Scientist: A glutamine on a helix of our target, bacterial holo-[acyl-carrier-protein] synthase, sits ringed by side chains of the starting nanobody.

The target sequence is: MIDIRRIEKTLARHGERFTNRCFTEVERARSDRRAARAASYAKRFAAKEACSKALGTGLSHGVFWRDMGVVNLPGGKPTMQLSGGAATRLQQMTPAGMVCAIHLTITDDYPMAQAFVIIEALARS

The starting binder is: QGQLVESGGGLVQPGGSLRLSCADAGSTFGVDKTAWYRQAPGKERELVARIDSDGITYYADFVKGRFTISRDNAKSTLYLQMNSLKPEDTAMYYCSRIEQRGGRFYTYWGQGTRVTVSA

Backbone model:
């Protein structure tokens, strides 16, 4: 959970320094087109924080903000795309012979933004 | 599903070089995140190097510039060029890839190729 007003303040003060450091190009492109720009960034910031906790690392052990990117599946369902250290961590935690699934839900009700991430292991079909 | 097949391991003297290869005949490597891991006797499997779909590379600290990961998408082949080899590099080396389909992540491992660096 994050306060959108904190994101508004950070955007006003730091602009592209903040967005370039913490968000993927896809995330910036989508958020910058939204009327509720700060809310879009806040939801994505909360999603990446939640993902890092689900990975069991937080933003440490080689897991960086830009290694996690919110993307949309066909039909608009959000999920998390992983790269770098985040992908490595997911691979390390996957039980032998299983597949991992990431479930992401994001929402906002001003001034708060929330995200929930669940990582589960499934039997390989 | 392709099966990953590693090759290029062998016995080498300290300071020598080897080039490991990993092929996946049933898949397109260029869209996946691919990596080399190694496992020495009595140790856990550890990351050596990773190359992401956009070509960005990551190396473990112990590599210290001695190894180079690369990929030939046309041949669906992942490489690890290993220079300045040391006895502590002796291990079974595994190729891996992660394929993401929507919210699901599929991890594939090869059978491994042995590298022995004799003192």
């Amino acid at each position: 959970m994050i306060d959108i007003r904190r994101i508004e303040k950070t955007l006003a003060r730091h602009g592209e320094r903040f967005t370039n450091r913490c968000f993927t190009e896809v995330e910036r492109a989508r958020s910058d087109r939204r009327a509720a720009r700060a809310a879009s960034y806040a939801k994505r910031f909360a999603a990446k924080e939640a993902c890092s906790k689900a990975l069991g690392t937080g933003l440490s052990h080689g897991v960086f903000w830009r290694d996690m990117g919110v993307v949309n599946l066909p039909g608009g369902k959000p999920t998390m795309q992983l790269s770098g250290g985040a992908a490595t961590r997911l691979q390390q935690m996957t039980p032998a012979g299983m597949v991992c699934a990431i479930h992401l839900t994001i929402t906002d009700d001003y001034p708060m933004a929330q995200a929930f991430v669940i990582i589960e292991a499934l039997a390989r079909s | 599903q392709g099966q990953l097949v590693e090759s290029g391991g062998g016995l080498v003297q300290p300071g020598g070089s080897l080039r490991l290869s990993c092929a996946d005949a049933g898949s397109t490597f260029g869209v996946d995140k691919t990596a080399w891991y190694r496992q020495a006797p009595g140790k856990e499997r550890e990351l050596v190097a990773r190359i992401d779909s956009d070509g960005i590379t990551y190396y473990a600290d112990f590599v210290k510039g001695r190894f180079t990961i690369s990929r030939d998408n046309a041949k669906s082949t992942l490489y690890l060029q290993m220079n300045s080899l040391k006895p502590e590099d002796t291990a079974m080396y595994y190729c891996s890839r992660i394929e993401q389909r929507g919210g699901r992540f599929y991890t594939y491992w090869g059978q491994g190729t042995r590298v022995t660096v004799s003192a």

Colleague: Every structure and binding outcome we discuss is computed rather than measured. Numbering runs sequentially along each chain, with no antibody scheme, and each mutant is compared with the parent, the best design so far.

Scientist: In the binder's CDR3, Gly103 shares a backbone hydrogen bond with target Ile102. What does G103A do?

Colleague: Predicted affinity rises, and this becomes the parent. The bond stays, and binder Tyr37 and Arg97 gain hydrogen bonds to the target helix, although Arg104 loosens against target Ala101. Alanine may steady the loop by restricting its backbone.

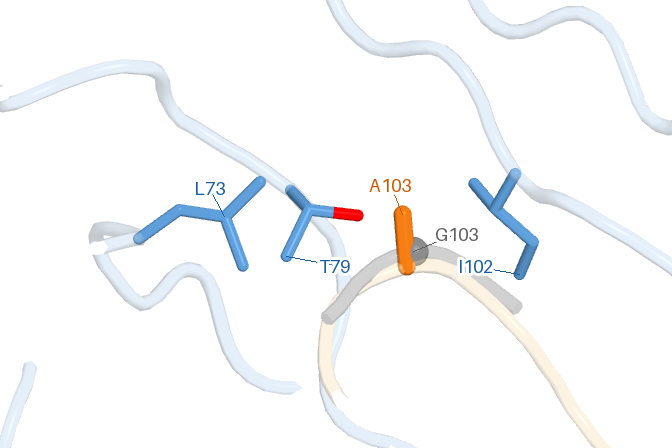
G103A is shown with the old residue gray, the new one orange, and target Leu73, Thr79 and Ile102 blue. Here and below, any dashes link polar atoms that lie close in one sampled model; the discussion ignores those that don't recur across predictions.

Scientist: Binder Ser96 hydrogen-bonds to that ringed glutamine, Gln91, while Ala103 pairs with target Ile102. What about S96A/A103S?

Colleague: The pair is predicted to be harmless, and the parent stays. Ser103 keeps the backbone pairing, while Ala96 only grazes Gln91, suggesting that the hydrogen bond from Ser96 is dispensable.

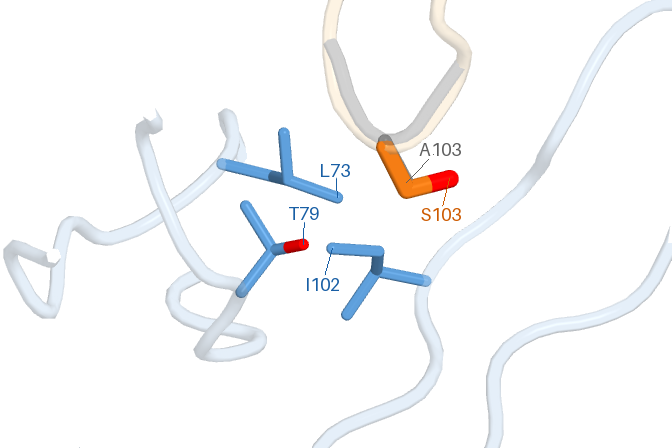
A103S is shown with target Leu73, Thr79 and Ile102.

Scientist: And S96D/Y108F? It replaces the same serine along with Tyr108, which lightly brushes target Gln91 and Arg124.

Colleague: Predicted affinity falls sharply. No reliable bound arrangement emerges, so there are no contacts to read. Burying a charge beside Gln91 could be costly, but the two mutations aren't separated here.

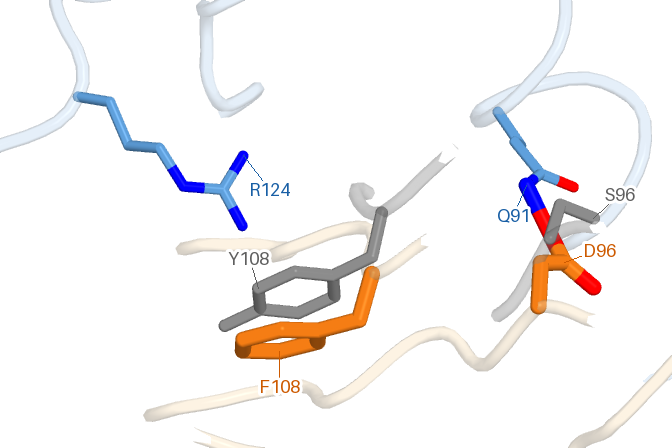
S96D/Y108F is shown with target Gln91 and Arg124.

Scientist: Gly102 in CDR3 lies just within reach of target Leu73 and Thr79. How does G102Q fare?

Colleague: The calculation is indifferent, so glycine stays. Glutamine rests against Leu73, but that added contact brings no evident benefit.

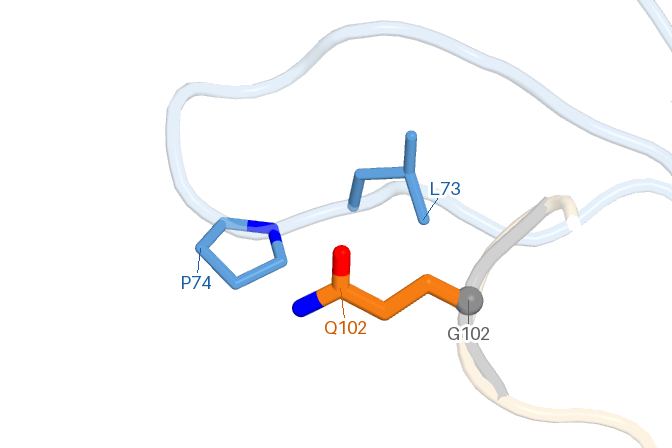
G102Q appears beside target Leu73 and Pro74.

Scientist: What if S96H puts a ring where serine bonds to target Gln91?

Colleague: That mutant is a poorer predicted binder. Histidine touches Gln91 without the hydrogen bond. Binder Tyr37 loses its contacts with target Thr88 and Gln92, though CDR2 gains hydrogen bonds. The larger side chain probably shifts how the helix is seated.

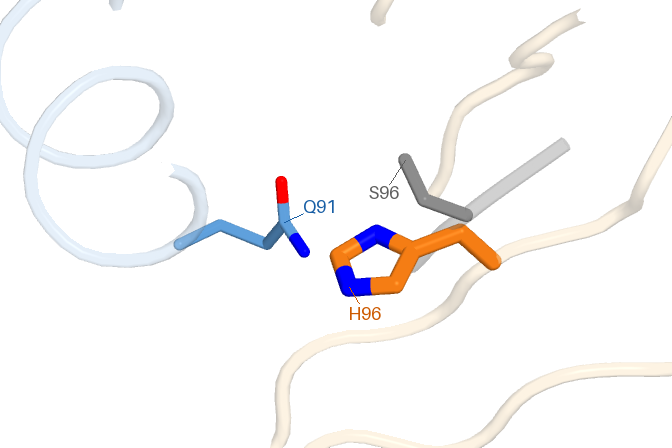
S96H appears beside target Gln91.

Scientist: What does A103S do alone, at the backbone pairing with target Ile102?

Colleague: Predicted affinity is about level, and alanine remains. The pairing survives, while binder Trp109 loses contact with target Gln91. A hydroxyl seems to add nothing here.

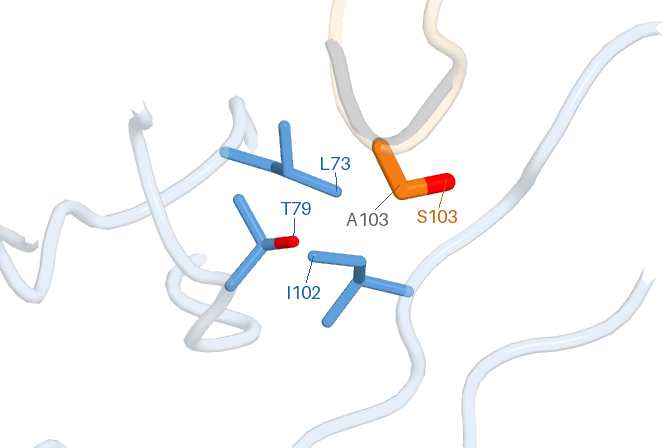
A103S is drawn with target Leu73, Thr79 and Ile102.

Scientist: Tyr106 in CDR3 lies against Val99 on a target strand. What happens with Y106A?

Colleague: It is strongly disfavored by the calculation, which finds no dependable complex. The ring may be needed to cover the hydrophobic valine, to support the loop's shape, or both.

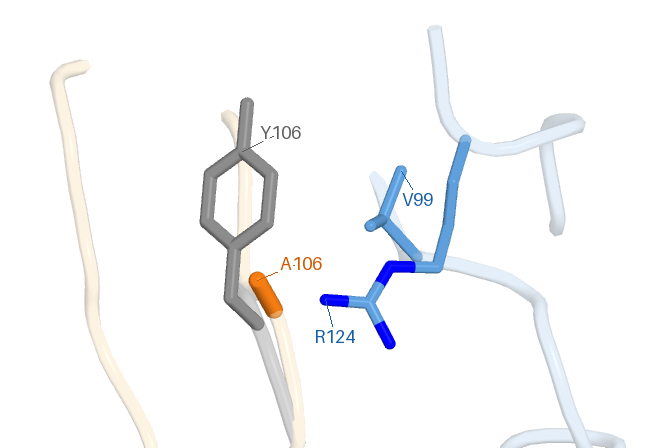
Y106A is shown with target Val99 and Arg124.

Scientist: Binder Arg104 only skims target Val99, Cys100, Ala101 and Leu122. How about R104Y?

Colleague: The predicted effect is neutral, so arginine is retained. Tyrosine settles onto Ala101 and Leu122, but closer packing at this spot apparently counts for little.

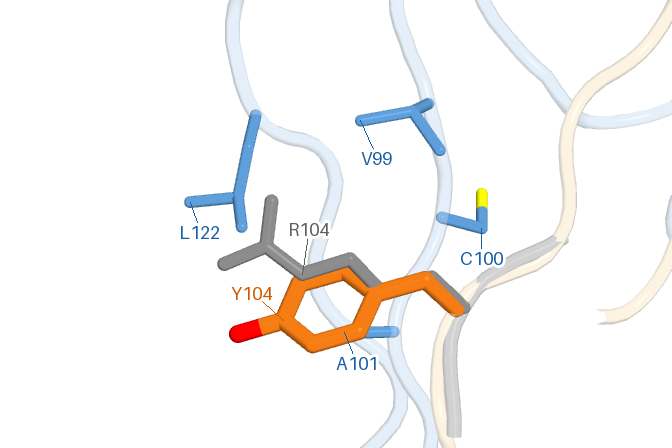
R104Y appears with target Val99, Cys100, Ala101 and Leu122.

Scientist: Binder Phe105 nestles among target Leu82, Leu90 and Ile102, and its backbone bonds to that of Cys100. What comes of F105I?

Colleague: Predicted affinity hardly moves, and the parent stands. Isoleucine keeps those contacts, although binder Tyr37 and Arg97 each lose a hydrogen bond to the helix. This greasy patch seems to accept an aliphatic side chain as readily as a ring.

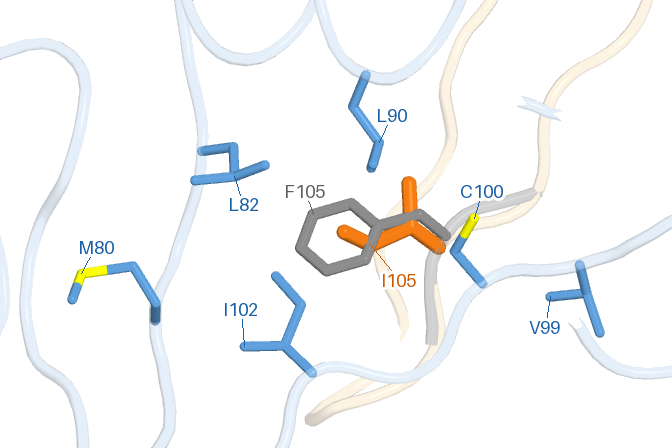
F105I is drawn with target residues including Leu82, Leu90, Cys100 and Ile102.

Scientist: Over in CDR1, the parent's Lys33 makes only glancing contact with target Leu82 and Ser83. What does K33L do?

Colleague: It gives a better predicted binder, which becomes the parent. Leucine packs against target Gly84 and Thr88, near the start of the helix. A compact nonpolar side chain probably fits there without the cost of stripping water from a charge.

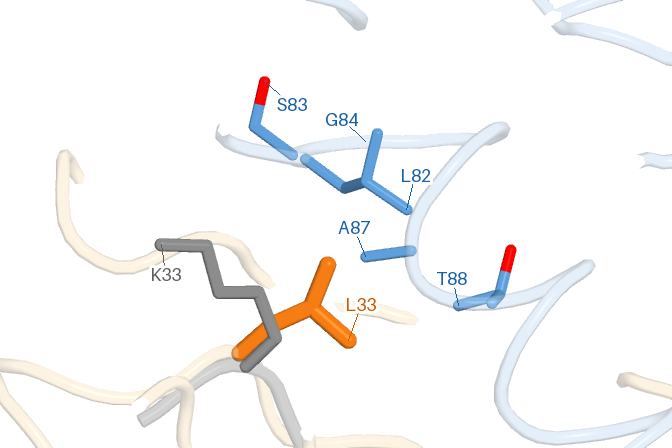
K33L is shown with target Leu82, Ser83, Gly84, Ala87 and Thr88.

Scientist: Binder Ile98 leans on target Ala87 and Gln91, and Ala103 still pairs with target Ile102. What about I98S/A103V?

Colleague: The predicted effect is positive, and both are carried forward. Ser98 hydrogen-bonds to Gln91, and Val103 keeps the pairing. Binder Leu33 trades target Gly84 for Ala87 and Gln91, and the backbone of framework Arg45 bonds to target Gln92, while binder Arg97 and Phe105 each give up a contact. Serine may let the helix sit closer, and valine suits an extended backbone, but neither can be credited alone.

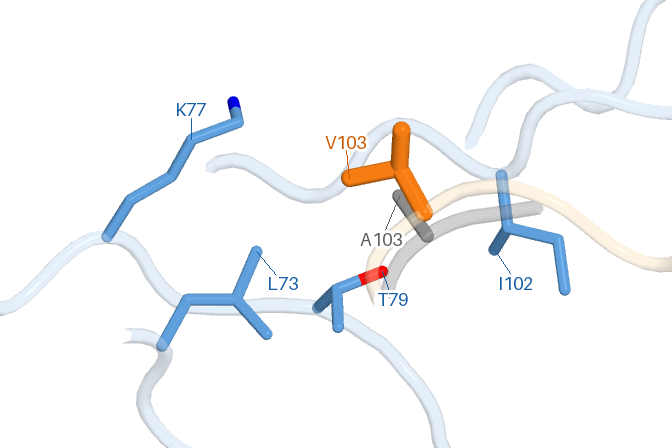
A103V is shown with target Leu73, Lys77, Thr79 and Ile102.

Scientist: Gly102 remains at the fringe of target Leu73 and Thr79. How does G102L compare?

Colleague: Predicted affinity falls. Leucine reaches Leu73, but binder Leu33 loses target Gln91, and binder Trp109 loses target Ala96. Accommodating it may disturb the fit elsewhere.

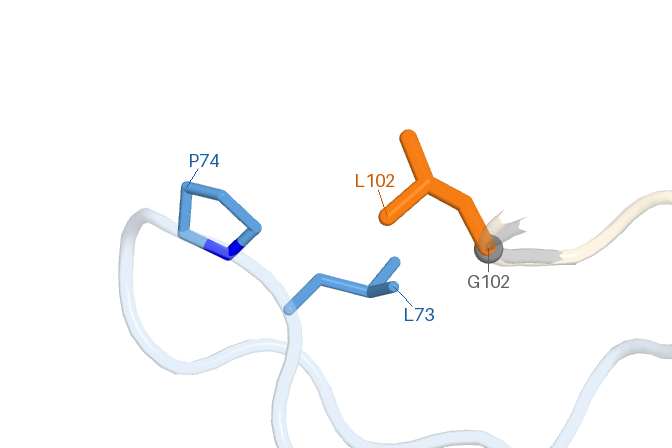
G102L appears beside target Leu73 and Pro74.

Scientist: Binder Thr107 touches target Gln91 and Thr94, with a backbone hydrogen bond to Arg124. What happens with T107G?

Colleague: That is predicted to be harmful. The backbone bond persists, but the side-chain packing goes, and binder Leu33 and Tyr37 lose hold of Gln91. New contacts elsewhere apparently don't compensate, so threonine likely helps enclose the glutamine.

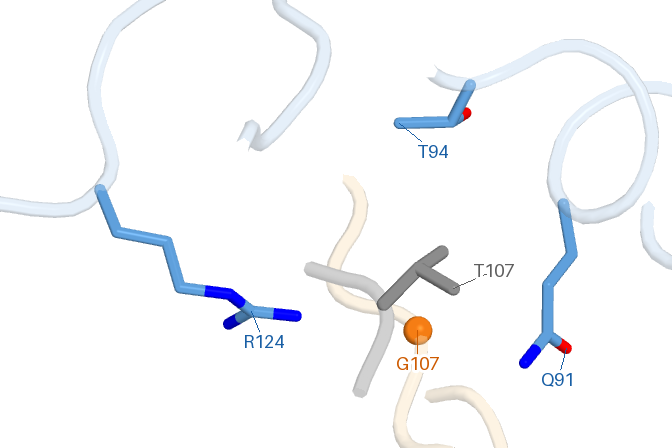
T107G is drawn with target Gln91, Thr94 and Arg124.

Scientist: Val103 engages the target mainly through its backbone bond to Ile102. And V103Y?

Colleague: The calculation favors it, making it the new parent. Tyrosine keeps the bond and spreads across target Leu73, Thr79, Ala101 and His103, while binder Arg104 slips off target Val99. The broad ring probably helps by covering strand surface that shorter side chains leave open.

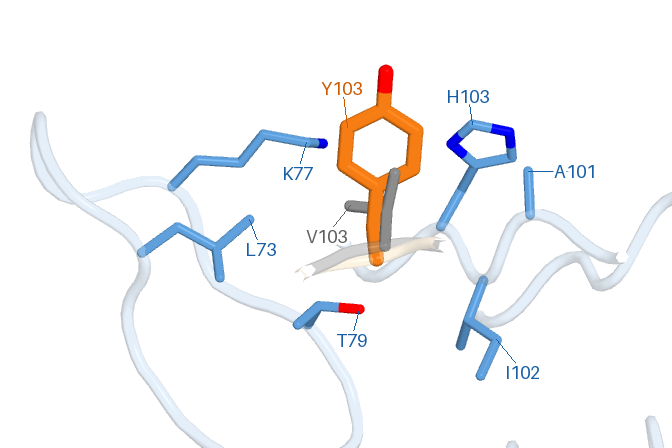
V103Y is shown with target Leu73, Lys77, Thr79, Ala101, Ile102 and His103.

Scientist: In this parent, Ser96 both touches and hydrogen-bonds to target Gln91. What does S96I give?

Colleague: A much poorer predicted binder. Isoleucine meets Gln91 but cannot bond to it, binder Leu33 and Thr107 lose their packing there, and Arg45 loses its bond to target Gln92. Since alanine is tolerated and histidine is not, crowding is a likelier cause than the missing hydroxyl.

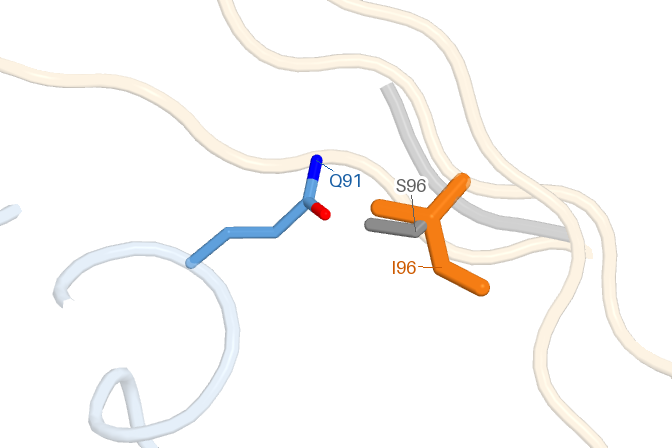
S96I appears beside target Gln91.

Scientist: Binder Ser98 also hydrogen-bonds to target Gln91. How about S98Q?

Colleague: Predicted affinity drops steeply. The new glutamine packs against target Ala87 and Gln91, but bonds to the backbone of Ala87 instead. Binder Leu33 loses both residues, and Arg50 loses its bond to target Thr88, although Phe105 gains packing. The longer side chain seems to compete with Leu33 for room.

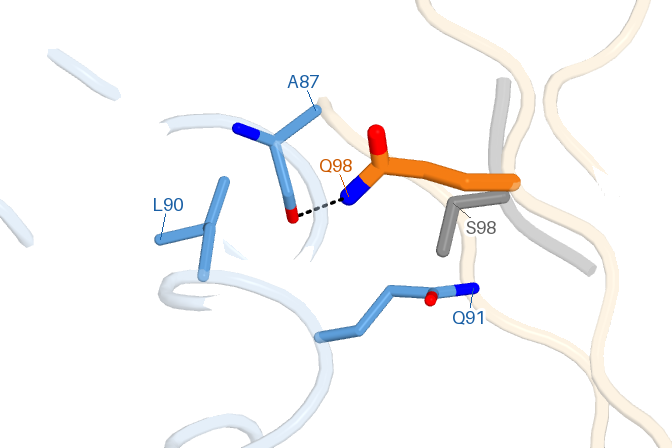
S98Q is drawn with target Ala87, Leu90 and Gln91.

Scientist: What about G102V, at the glycine that grazes target Leu73 and Thr79?

Colleague: The predicted effect is strongly negative. Valine contacts Leu73, while binder Tyr103 comes away from target Leu73, Ala101 and His103. Branching near the backbone may distort the loop, which would fit glutamine being tolerated and leucine less so, though each has a different parent.

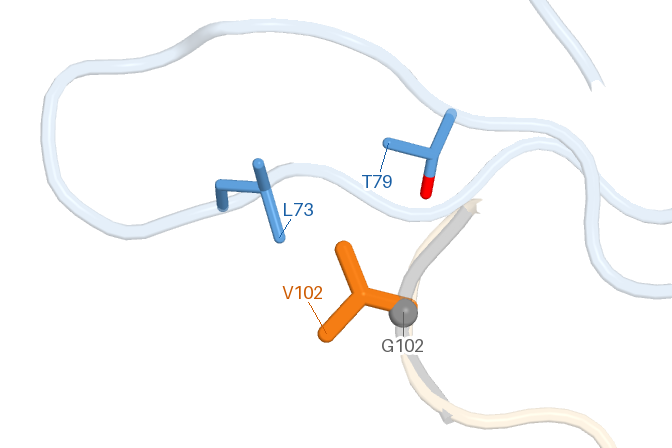
G102V appears beside target Leu73 and Thr79.

Scientist: Binder Tyr108 now rests against target Arg124. What does Y108D do?

Colleague: Predicted affinity is essentially unchanged, so tyrosine stays. Aspartate forms a salt bridge with Arg124, and binder Tyr106 also gains contact with that arginine. The charge pair may simply offset the lost ring packing.

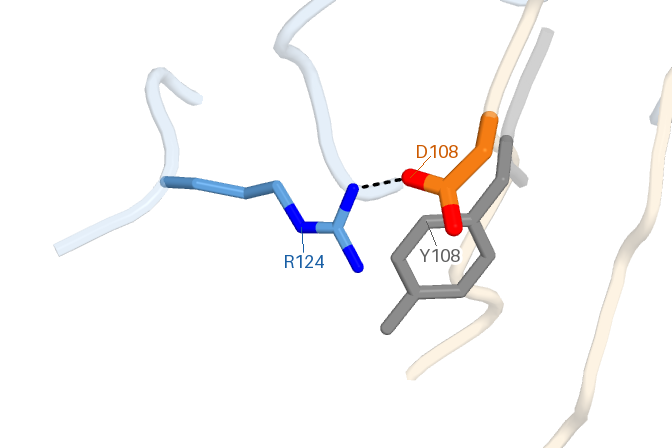
Y108D is shown with target Arg124.

Scientist: Which design comes out best overall?

Colleague: The one carrying K33L/I98S/G103Y relative to the start. It is a far better predicted binder, with a confidently modelled interface.

Its sequence is: QGQLVESGGGLVQPGGSLRLSCADAGSTFGVDLTAWYRQAPGKERELVARIDSDGITYYADFVKGRFTISRDNAKSTLYLQMNSLKPEDTAMYYCSRSEQRGYRFYTYWGQGTRVTVSA

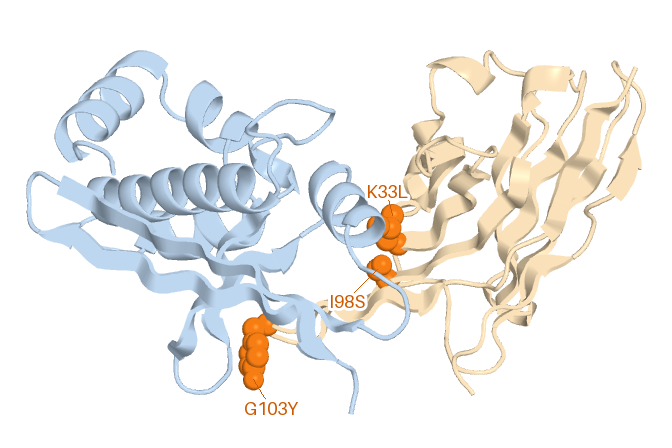
The final complex has the target in pale blue and the binder in pale orange, with side chains that differ from the start as orange spheres.

Scientist: So what does this target want from a binder?

Colleague: The predictions favor a close but uncrowded enclosure for target Gln91. Binder Tyr37, Ser96 and Ser98 supply hydrogen bonds, while Leu33, Thr107 and Trp109 pack around it. Position 96 should be small, either serine or alanine. At 98 serine is preferred to glutamine, and at 33 leucine to lysine.

Along the target strand, they favor CDR3 backbone pairing with Cys100 and Ile102, supported by tyrosine at binder 103, a hydrophobic side chain at 105, and Tyr106 over target Val99. Binder positions 104 and 108 look more permissive. The calculation argues against bulk at 96, and probably charge there too, against leucine or valine in place of Gly102, and against trimming away Tyr106 or Thr107. A new contact tends to bring no predicted gain when it displaces those its neighbors already make.